# Designing a minibinder against a Phd/YefM antitoxin

The target is a Phd/YefM family antitoxin from a type II toxin-antitoxin system of Bacillota.

Target sequence: MIIKSSTTLRNDYTQISNLAHEKQEPIYITKNGEGDLVIMSIDAFERREELIRLKAQLDAAEQSRLSGEPTVSIDEARKRLAKKYDV

The site lies in the C-terminal half of this sequence, along helical stretches and their adjoining loops, where hydrophobic and charged side chains mingle. The binder is a helical protein of 80 residues.

Starting design: MKFSKEEKEKIVEAFRKYSGSEKDKEGRKKLKELIIENYEKLSKKEFAIIVKEAFDAKNYSKEDKKKLQANLNLILKILE

Computed backbone of the complex, before any changes:
Amino acid sequence: MIIKSSTTLRNDYTQISNLAHEKQEPIYITKNGEGDLVIMSIDAFERREELIRLKAQLDAAEQSRLSGEPTVSIDEARKRLAKKYDV
Amino acid sequence: MKFSKEEKEKIVEAFRKYSGSEKDKEGRKKLKELIIENYEKLSKKEFAIIVKEAFDAKNYSKEDKKKLQANLNLILKILE
Repeated sequence: MIIKSSTTLRNDYTQISNLAHEKQEPIYITKNGEGDLVIMSIDAFERREELIRLKAQLDAAEQSRLSGEPTVSIDEARKRLAKKYDV
Repeated sequence: MKFSKEEKEKIVEAFRKYSGSEKDKEGRKKLKELIIENYEKLSKKEFAIIVKEAFDAKNYSKEDKKKLQANLNLILKILE
């Protein structure tokens, strides 16, 4: 857990920015000894959002399967993958 | 990650271990973990190569093919 003060953020934004980009981890900002903000690089945030979406998609796909939604054959599914990703 | 022949084969074999585990709750959990882990670290094209090779009907018994189909369709929904 990376913790920095609001004073450090105000006085040395470059240190905070470099650390967020290098570590790719959240930086917790304290104010008066209490948690106030979370700072992360845009790339780290976008990666986090993508993983949240992937997990939601997996849960949704499993629910569709359990409810009896029709599937395509193995050969058809493999064909679709090959066409879409040129593999 | 560097997508070498050796690394690909290792990941393919991991997927094959759980590709027919539709009804086993522990096996389904392991498969989801493999999907999340490799989806994050591979390009979509690299991931599709892994899936296509691991989910080949030639490598499975007739009984296991229904499980294979269900799990492959799960992955297809993520990649479409």

All structures and binding outcomes here come from computational prediction, not from experiment. Every substitution is in the binder, and each mutant is built from the best design so far and compared with it.

## 1. E40M and L72I

How do E40M in helix 2 and L72I in helix 4 affect the starting design?

The mutant ranks lower. Binder Glu40 only grazes target Arg47 and Leu51, while binder Leu72 rests on target Ile74 and Ala77. The mutant cannot be placed reliably on the target, so contacts offer no explanation.

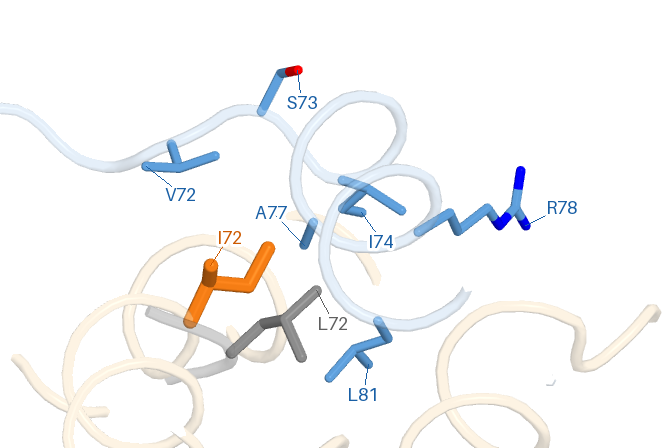
L72I near target Ile74 and Ala77, with the old side chain gray, the new one orange and target residues blue. Each close-up shows one of several predicted models, with close polar atoms joined by dashes; the text follows the consensus of the predictions, so the two can differ.

## 2. K65R and L79A

What happens with K65R and L79A, both in helix 4?

This pair comes out behind in the prediction. Binder Lys65 hardly reaches target Ile74, but binder Leu79 lies against target Leu81 and Tyr85. Alanine may be too small to cover that surface, though the mutant's position is too uncertain to tell.

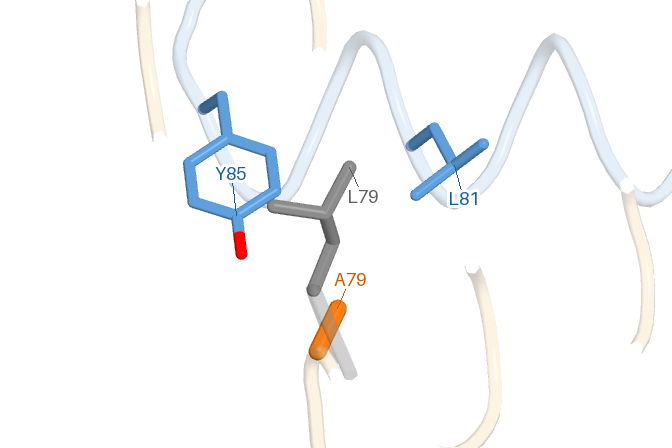
L79A beside target Leu81 and Tyr85.

## 3. Q69L, L74Y and K77R

How does helix 4 take Q69L, L74Y and K77R together?

The mutant ranks far lower and yields no dependable complex. In the starting design, binder Gln69 hydrogen-bonds to target Thr71 and the Val72 backbone, which a leucine side chain cannot do. Binder Leu74 touches target Leu58 and Ala61, and binder Lys77 pairs with target Glu69. Disturbing any of these could be responsible.

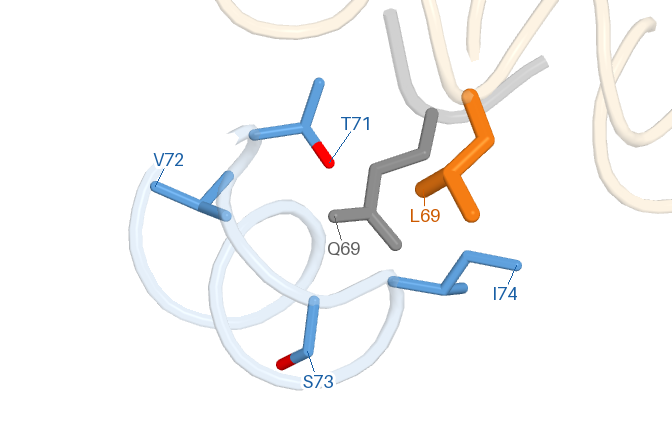
Q69L with target Thr71 through Ile74.

## 4. A57P and A70E

What follows from A57P, in the loop after helix 3, and A70E in helix 4?

The mutant ranks higher and becomes the best design so far. Binder Pro57 keeps alanine's contact with target Ile74 and also reaches Arg78. Where binder Ala70 merely brushes target Arg65, glutamate forms a salt bridge. Both the added packing and the matched charge plausibly help.

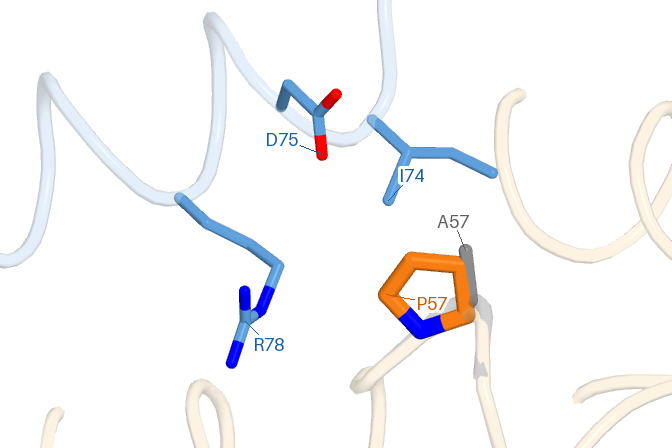
A57P near target Ile74, Asp75 and Arg78.

## 5. K32R, D64E and L74I

Where does K32R in helix 2, combined with D64E and L74I in helix 4, leave the design?

It comes out ahead in the prediction, and all three substitutions carry forward. Binder Lys32 leans on target Glu62, whereas arginine lies along Leu58 and forms a salt bridge with Asp59, a possible source of the gain. Binder Ile74 keeps target Ala61 but gives up Leu58. Binder position 64 makes no lasting contact in either form.

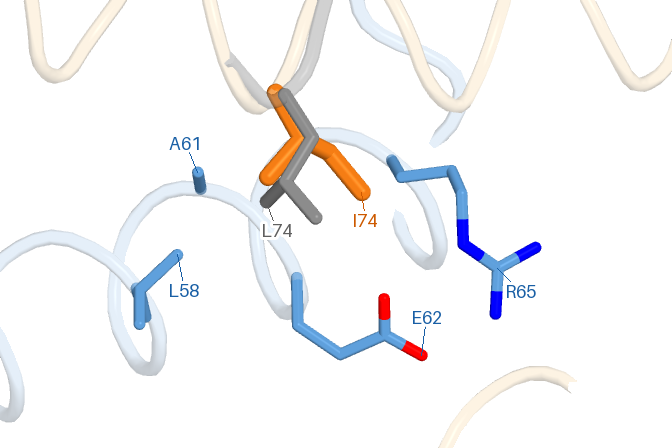
L74I among target Leu58, Ala61, Glu62 and Arg65.

## 6. K45V and E70R

What is the effect of K45V in helix 3 with E70R in helix 4?

The design ranks lower. Binder Val45 scarcely reaches target Val87, which the longer lysine covers. Binder Arg70 replaces the salt bridge to target Arg65 with neighbouring positive charges, which probably repel.

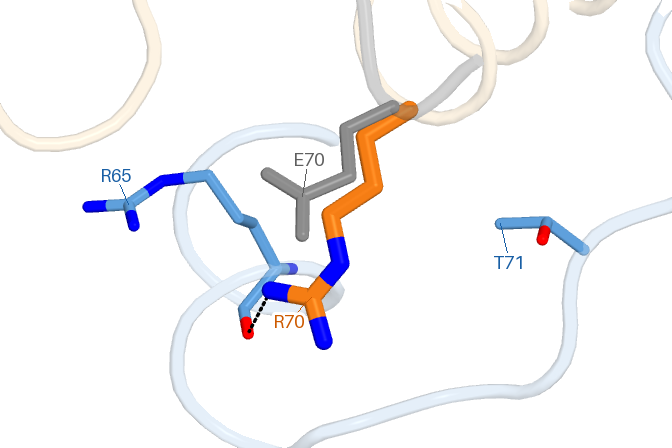
E70R near target Arg65 and Thr71.

## 7. E40D, E70D and N73I

How do E40D in helix 2 and E70D and N73I in helix 4 fare?

They come out behind in the prediction. Binder Asp70 retains the salt bridge to target Arg65, and binder position 40 stays marginal. Binder Ile73 touches target Thr71 and Val72 but lacks asparagine's hydrogen bond to the Val72 backbone, and binder Gln69 loses some packing nearby. A looser hold on this target loop is a likely cause.

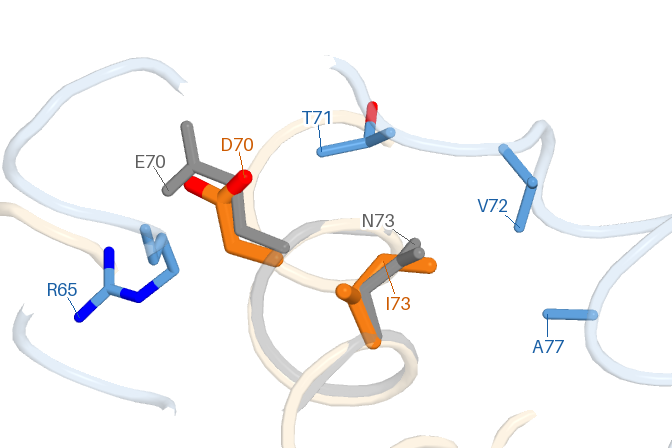
N73I and E70D with target Arg65, Thr71, Val72 and Ala77.

## 8. R28K, Q69M and E80L

What do R28K in helix 2, Q69M in helix 4 and E80L at the C-terminus do?

The mutant ranks far lower. Binder Met69 loses glutamine's hydrogen bonds to the target loop and touches only Ile74. Binder Leu80 trades a salt bridge with target Arg80 for packing on Arg80, Leu81 and Lys84. Binder Lys28 gains a salt bridge to target Glu62, but the polar losses seem to outweigh it.

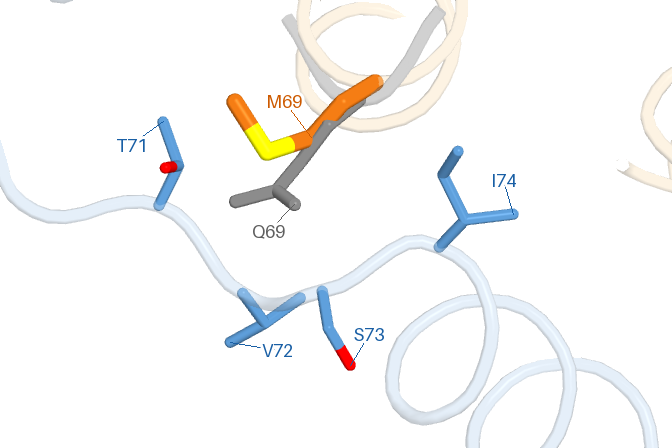
Q69M with target Thr71 through Ile74.

## 9. L72I and I78V

How does the design respond to L72I and I78V in helix 4?

Its rank is essentially unchanged, so the best design so far stays. Binder Ile72 lets go of target Ile74 but keeps Ala77 and Arg78. Binder Val78 loses target Gln57 but keeps Leu54 and Leu58. Enough hydrophobic packing apparently survives.

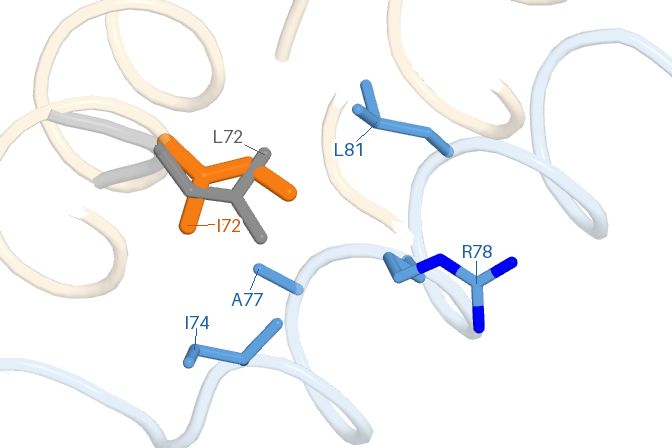
L72I near target Ile74, Ala77, Arg78 and Leu81.

## 10. Q69D and L76I

What comes of Q69D and L76I, also in helix 4?

The mutant falls far behind in the prediction. The shorter binder Asp69 hydrogen-bonds to the backbone of target Ile74 instead of to Thr71 and Val72. Binder Ile76 keeps target Leu81 but loses Ala77 and Arg80. The salt bridge from binder Glu70 to target Arg65 also disappears, suggesting a wider disturbance along the helix.

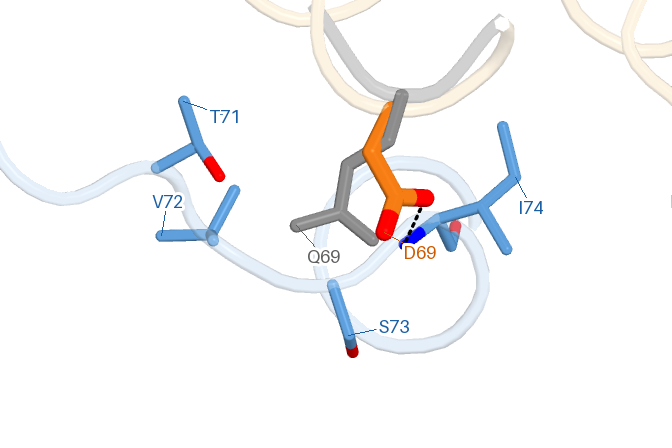
Q69D with target Thr71 through Ile74.

## 11. V51R and K52R

What if helix 3 receives V51R and K52R?

The mutant ranks far lower, with no trustworthy placement on the target. Binder Val51 sits at the edge of target Leu81, and binder Lys52 touches target Ala82 and hydrogen-bonds to the Val87 backbone. Bulky, charged arginines may fit this hydrophobic patch poorly.

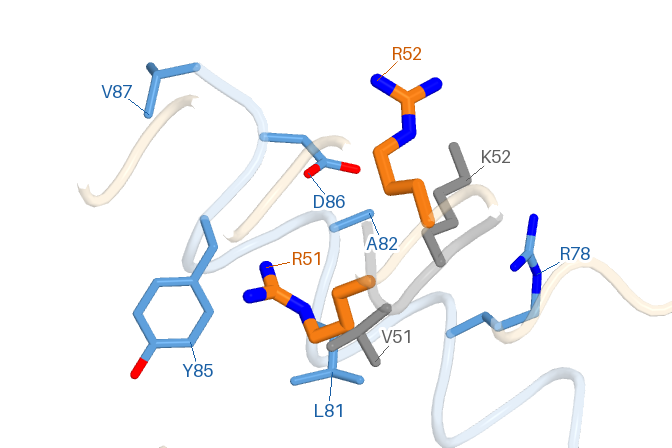
K52R and V51R near target Arg78, Leu81, Ala82 and Val87.

## 12. E40L and K52I

What is the result of E40L in helix 2 with K52I in helix 3?

This mutant ranks higher and is now the best design so far. Binder Glu40 only skims target Leu51, while leucine settles against Glu50, Leu51 and Leu54. Binder Ile52 gives up lysine's hydrogen bond to target Val87 but nestles among Leu81, Ala82 and Val87, keeping its backbone bond to Arg78. Both substitutions put nonpolar side chains on largely nonpolar surfaces, which probably explains the gain.

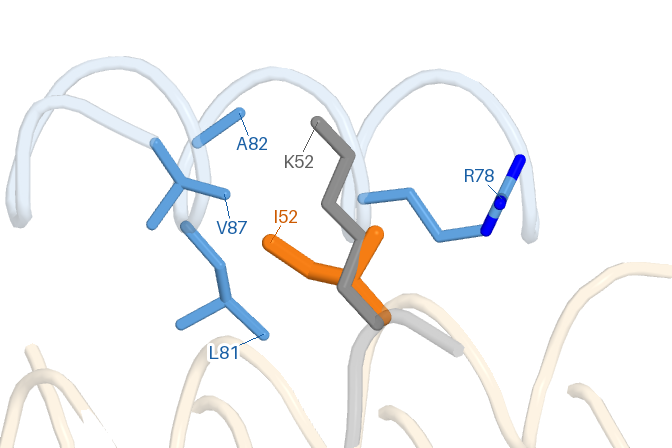
K52I among target Arg78, Leu81, Ala82 and Val87.

## 13. K44E and I78L

How do K44E in helix 3 and I78L in helix 4 compare with the best design so far?

They rank lower. Binder Glu44 stays against target Tyr85 and adds a hydrogen bond to it, but binder Lys45 loses its bond to the backbone of target Asp86. Binder Leu78 keeps target Leu54 and Gln57 while slipping off Leu58. Those losses may cost more than the new bond returns.

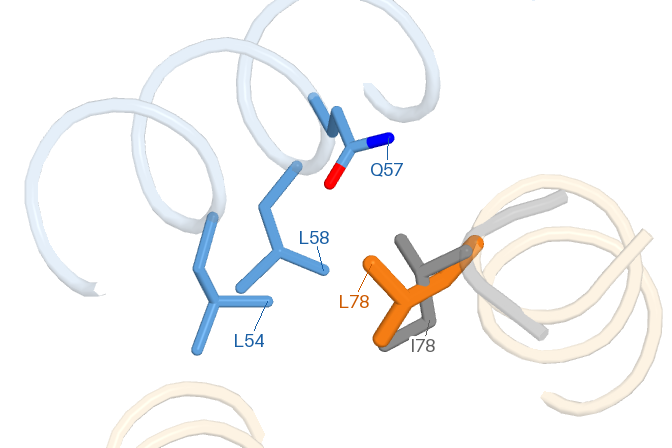
I78L beside target Leu54, Gln57 and Leu58.

## 14. L68M, L72D and L79Y

What happens when helix 4 carries L68M, L72D and L79Y?

The prediction puts it far behind. Binder Asp72 abandons leucine's packing on target Ile74 and Ala77, a surface probably ill-suited to a charge. Binder Met68 still touches target Ile74. Binder Tyr79 remains on target Leu81 and Tyr85, though its backbone hydrogen bond to Tyr85 is gone.

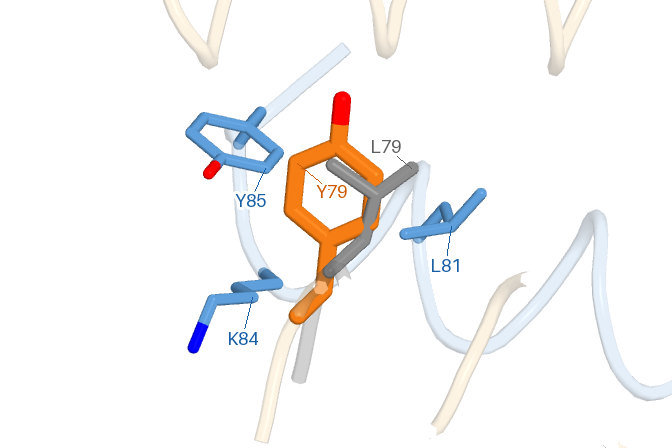
L79Y with target Leu81, Lys84 and Tyr85.

## 15. L40F, Q69W and E80H

How do L40F in helix 2, Q69W in helix 4 and the terminal E80H perform?

Together they rank far lower. Binder Phe40 touches the same residues as leucine. Binder Trp69 spreads across the target loop and reaches Ala77, but loses the hydrogen bonds to Thr71 and Val72. Binder His80 drops the salt bridge to target Arg80. Extra bulk seems a poor exchange for these polar interactions.

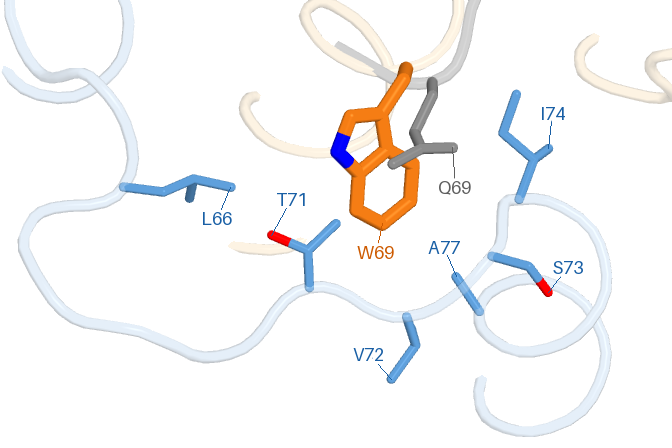
Q69W near target Thr71 through Ile74 and Ala77.

## 16. K65D and Q69E

What do K65D and Q69E in helix 4 change?

The mutant comes out behind in the prediction. Binder Glu69 keeps the hydrogen bond to target Thr71 but loses the one to the Val72 backbone, perhaps because glutamate lacks glutamine's amide donor. Binder Asp65 also largely loses lysine's packing on target Ile74.

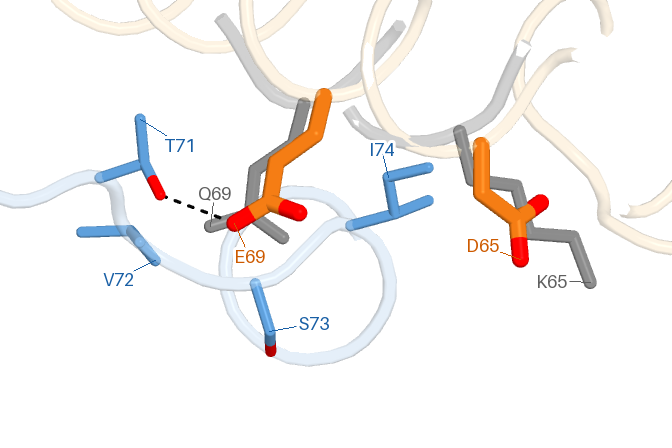
Q69E and K65D with target Thr71 through Ile74.

## 17. I52L and D56E

Where do I52L in helix 3 and D56E in the following loop place the design?

It ranks about level, and neither substitution is kept. Binder Leu52 stays on target Ala82 and Val87, exchanging Leu81 for Arg78. Binder Glu56 loses aspartate's salt bridge to target Arg78, but new contacts to that arginine from binder Phe55 and Leu72 may compensate.

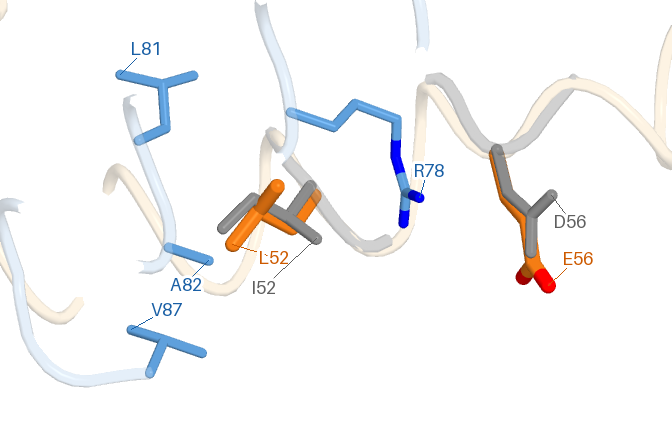
I52L and D56E near target Arg78, Leu81, Ala82 and Val87.

## 18. L76H and E80D

What is the outcome of L76H in helix 4 with E80D at the C-terminus?

The pair ranks lower. Binder His76 keeps target Ala77, Arg80 and Leu81 but loses Val72, and it brings a polar ring onto a mostly nonpolar surface. Binder Asp80 makes no salt bridge to target Arg80, possibly because it is shorter than glutamate.

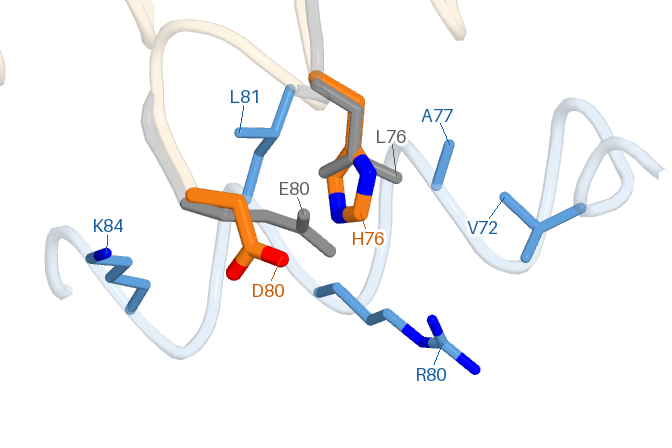
L76H and E80D near target Val72, Ala77, Arg80, Leu81 and Lys84.

## 19. R32K, I35V and I74T

How do R32K and I35V in helix 2 fare alongside I74T in helix 4?

They come out behind in the prediction, for reasons the contacts leave unclear. Binder Lys32 keeps the salt bridge to target Asp59 and adds one to Glu62. Binder Val35 still touches target Leu58, and binder Thr74 keeps target Ala61 while reaching Glu62. The smaller side chains may simply bury less hydrophobic surface.

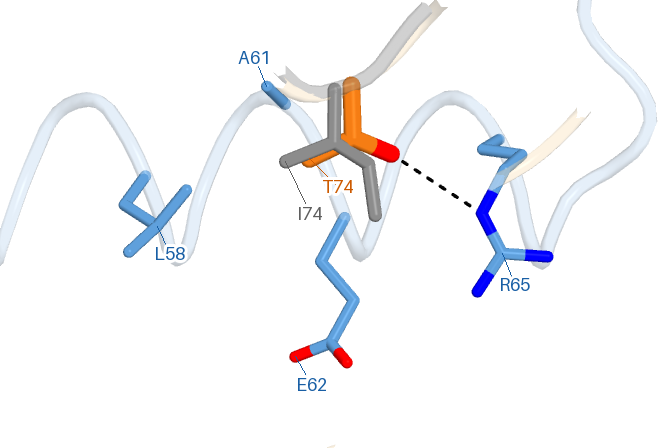
I74T among target Leu58, Ala61, Glu62 and Arg65.

## The overall best design

Mutant 12 is the best overall, carrying K32R, E40L, K52I, A57P, D64E, A70E and L74I. It ranks far higher than the starting design, and its interface is predicted with confidence.

Final design: MKFSKEEKEKIVEAFRKYSGSEKDKEGRKKLRELIIENYLKLSKKEFAIIVIEAFDPKNYSKEEKKKLQENLNIILKILE

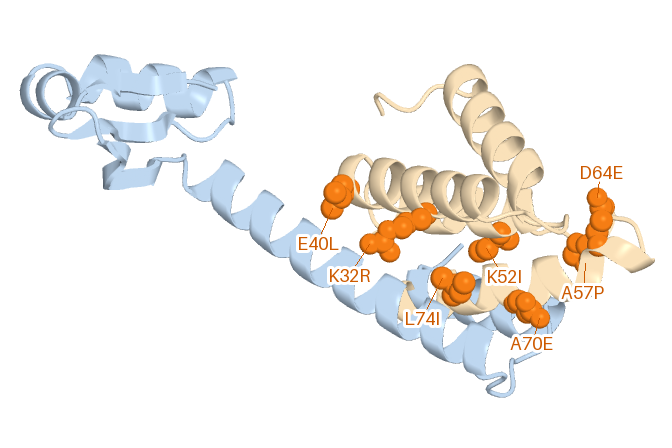
The final complex, with the target pale blue, the binder pale orange and side chains that differ from the start as orange spheres.

## What this target wants from a binder

Because substitutions always come in groups, lessons about single positions are inferences.

The predictions favor aliphatic side chains over the target's hydrophobic patches. Binder Ile35, Ile36, Leu40 and Ile78 cover the surface around target Leu51, Leu54 and Leu58. Binder Ile52, Leu72, Leu76 and Leu79 cover the stretch from target Ile74 to Val87, with Pro57 against Ile74 and Arg78. Similar aliphatic residues appear tolerable at binder positions 52 and 72.

At the target loop around Thr71 and Val72, the predictions favor the hydrogen-bonding amides of binder Gln69 and Asn73. Every mutant that replaces Gln69 ranks lower, most by a wide margin. They also favor complementary charges: binder Glu70 opposite target Arg65, binder Glu80 opposite target Arg80, and binder Arg32 opposite target Asp59.

The changes to avoid, as predicted, are a positive charge at binder position 70, charged or polar groups at binder positions 52, 72 and 76, and trading the loop's hydrogen bonds for hydrophobic bulk.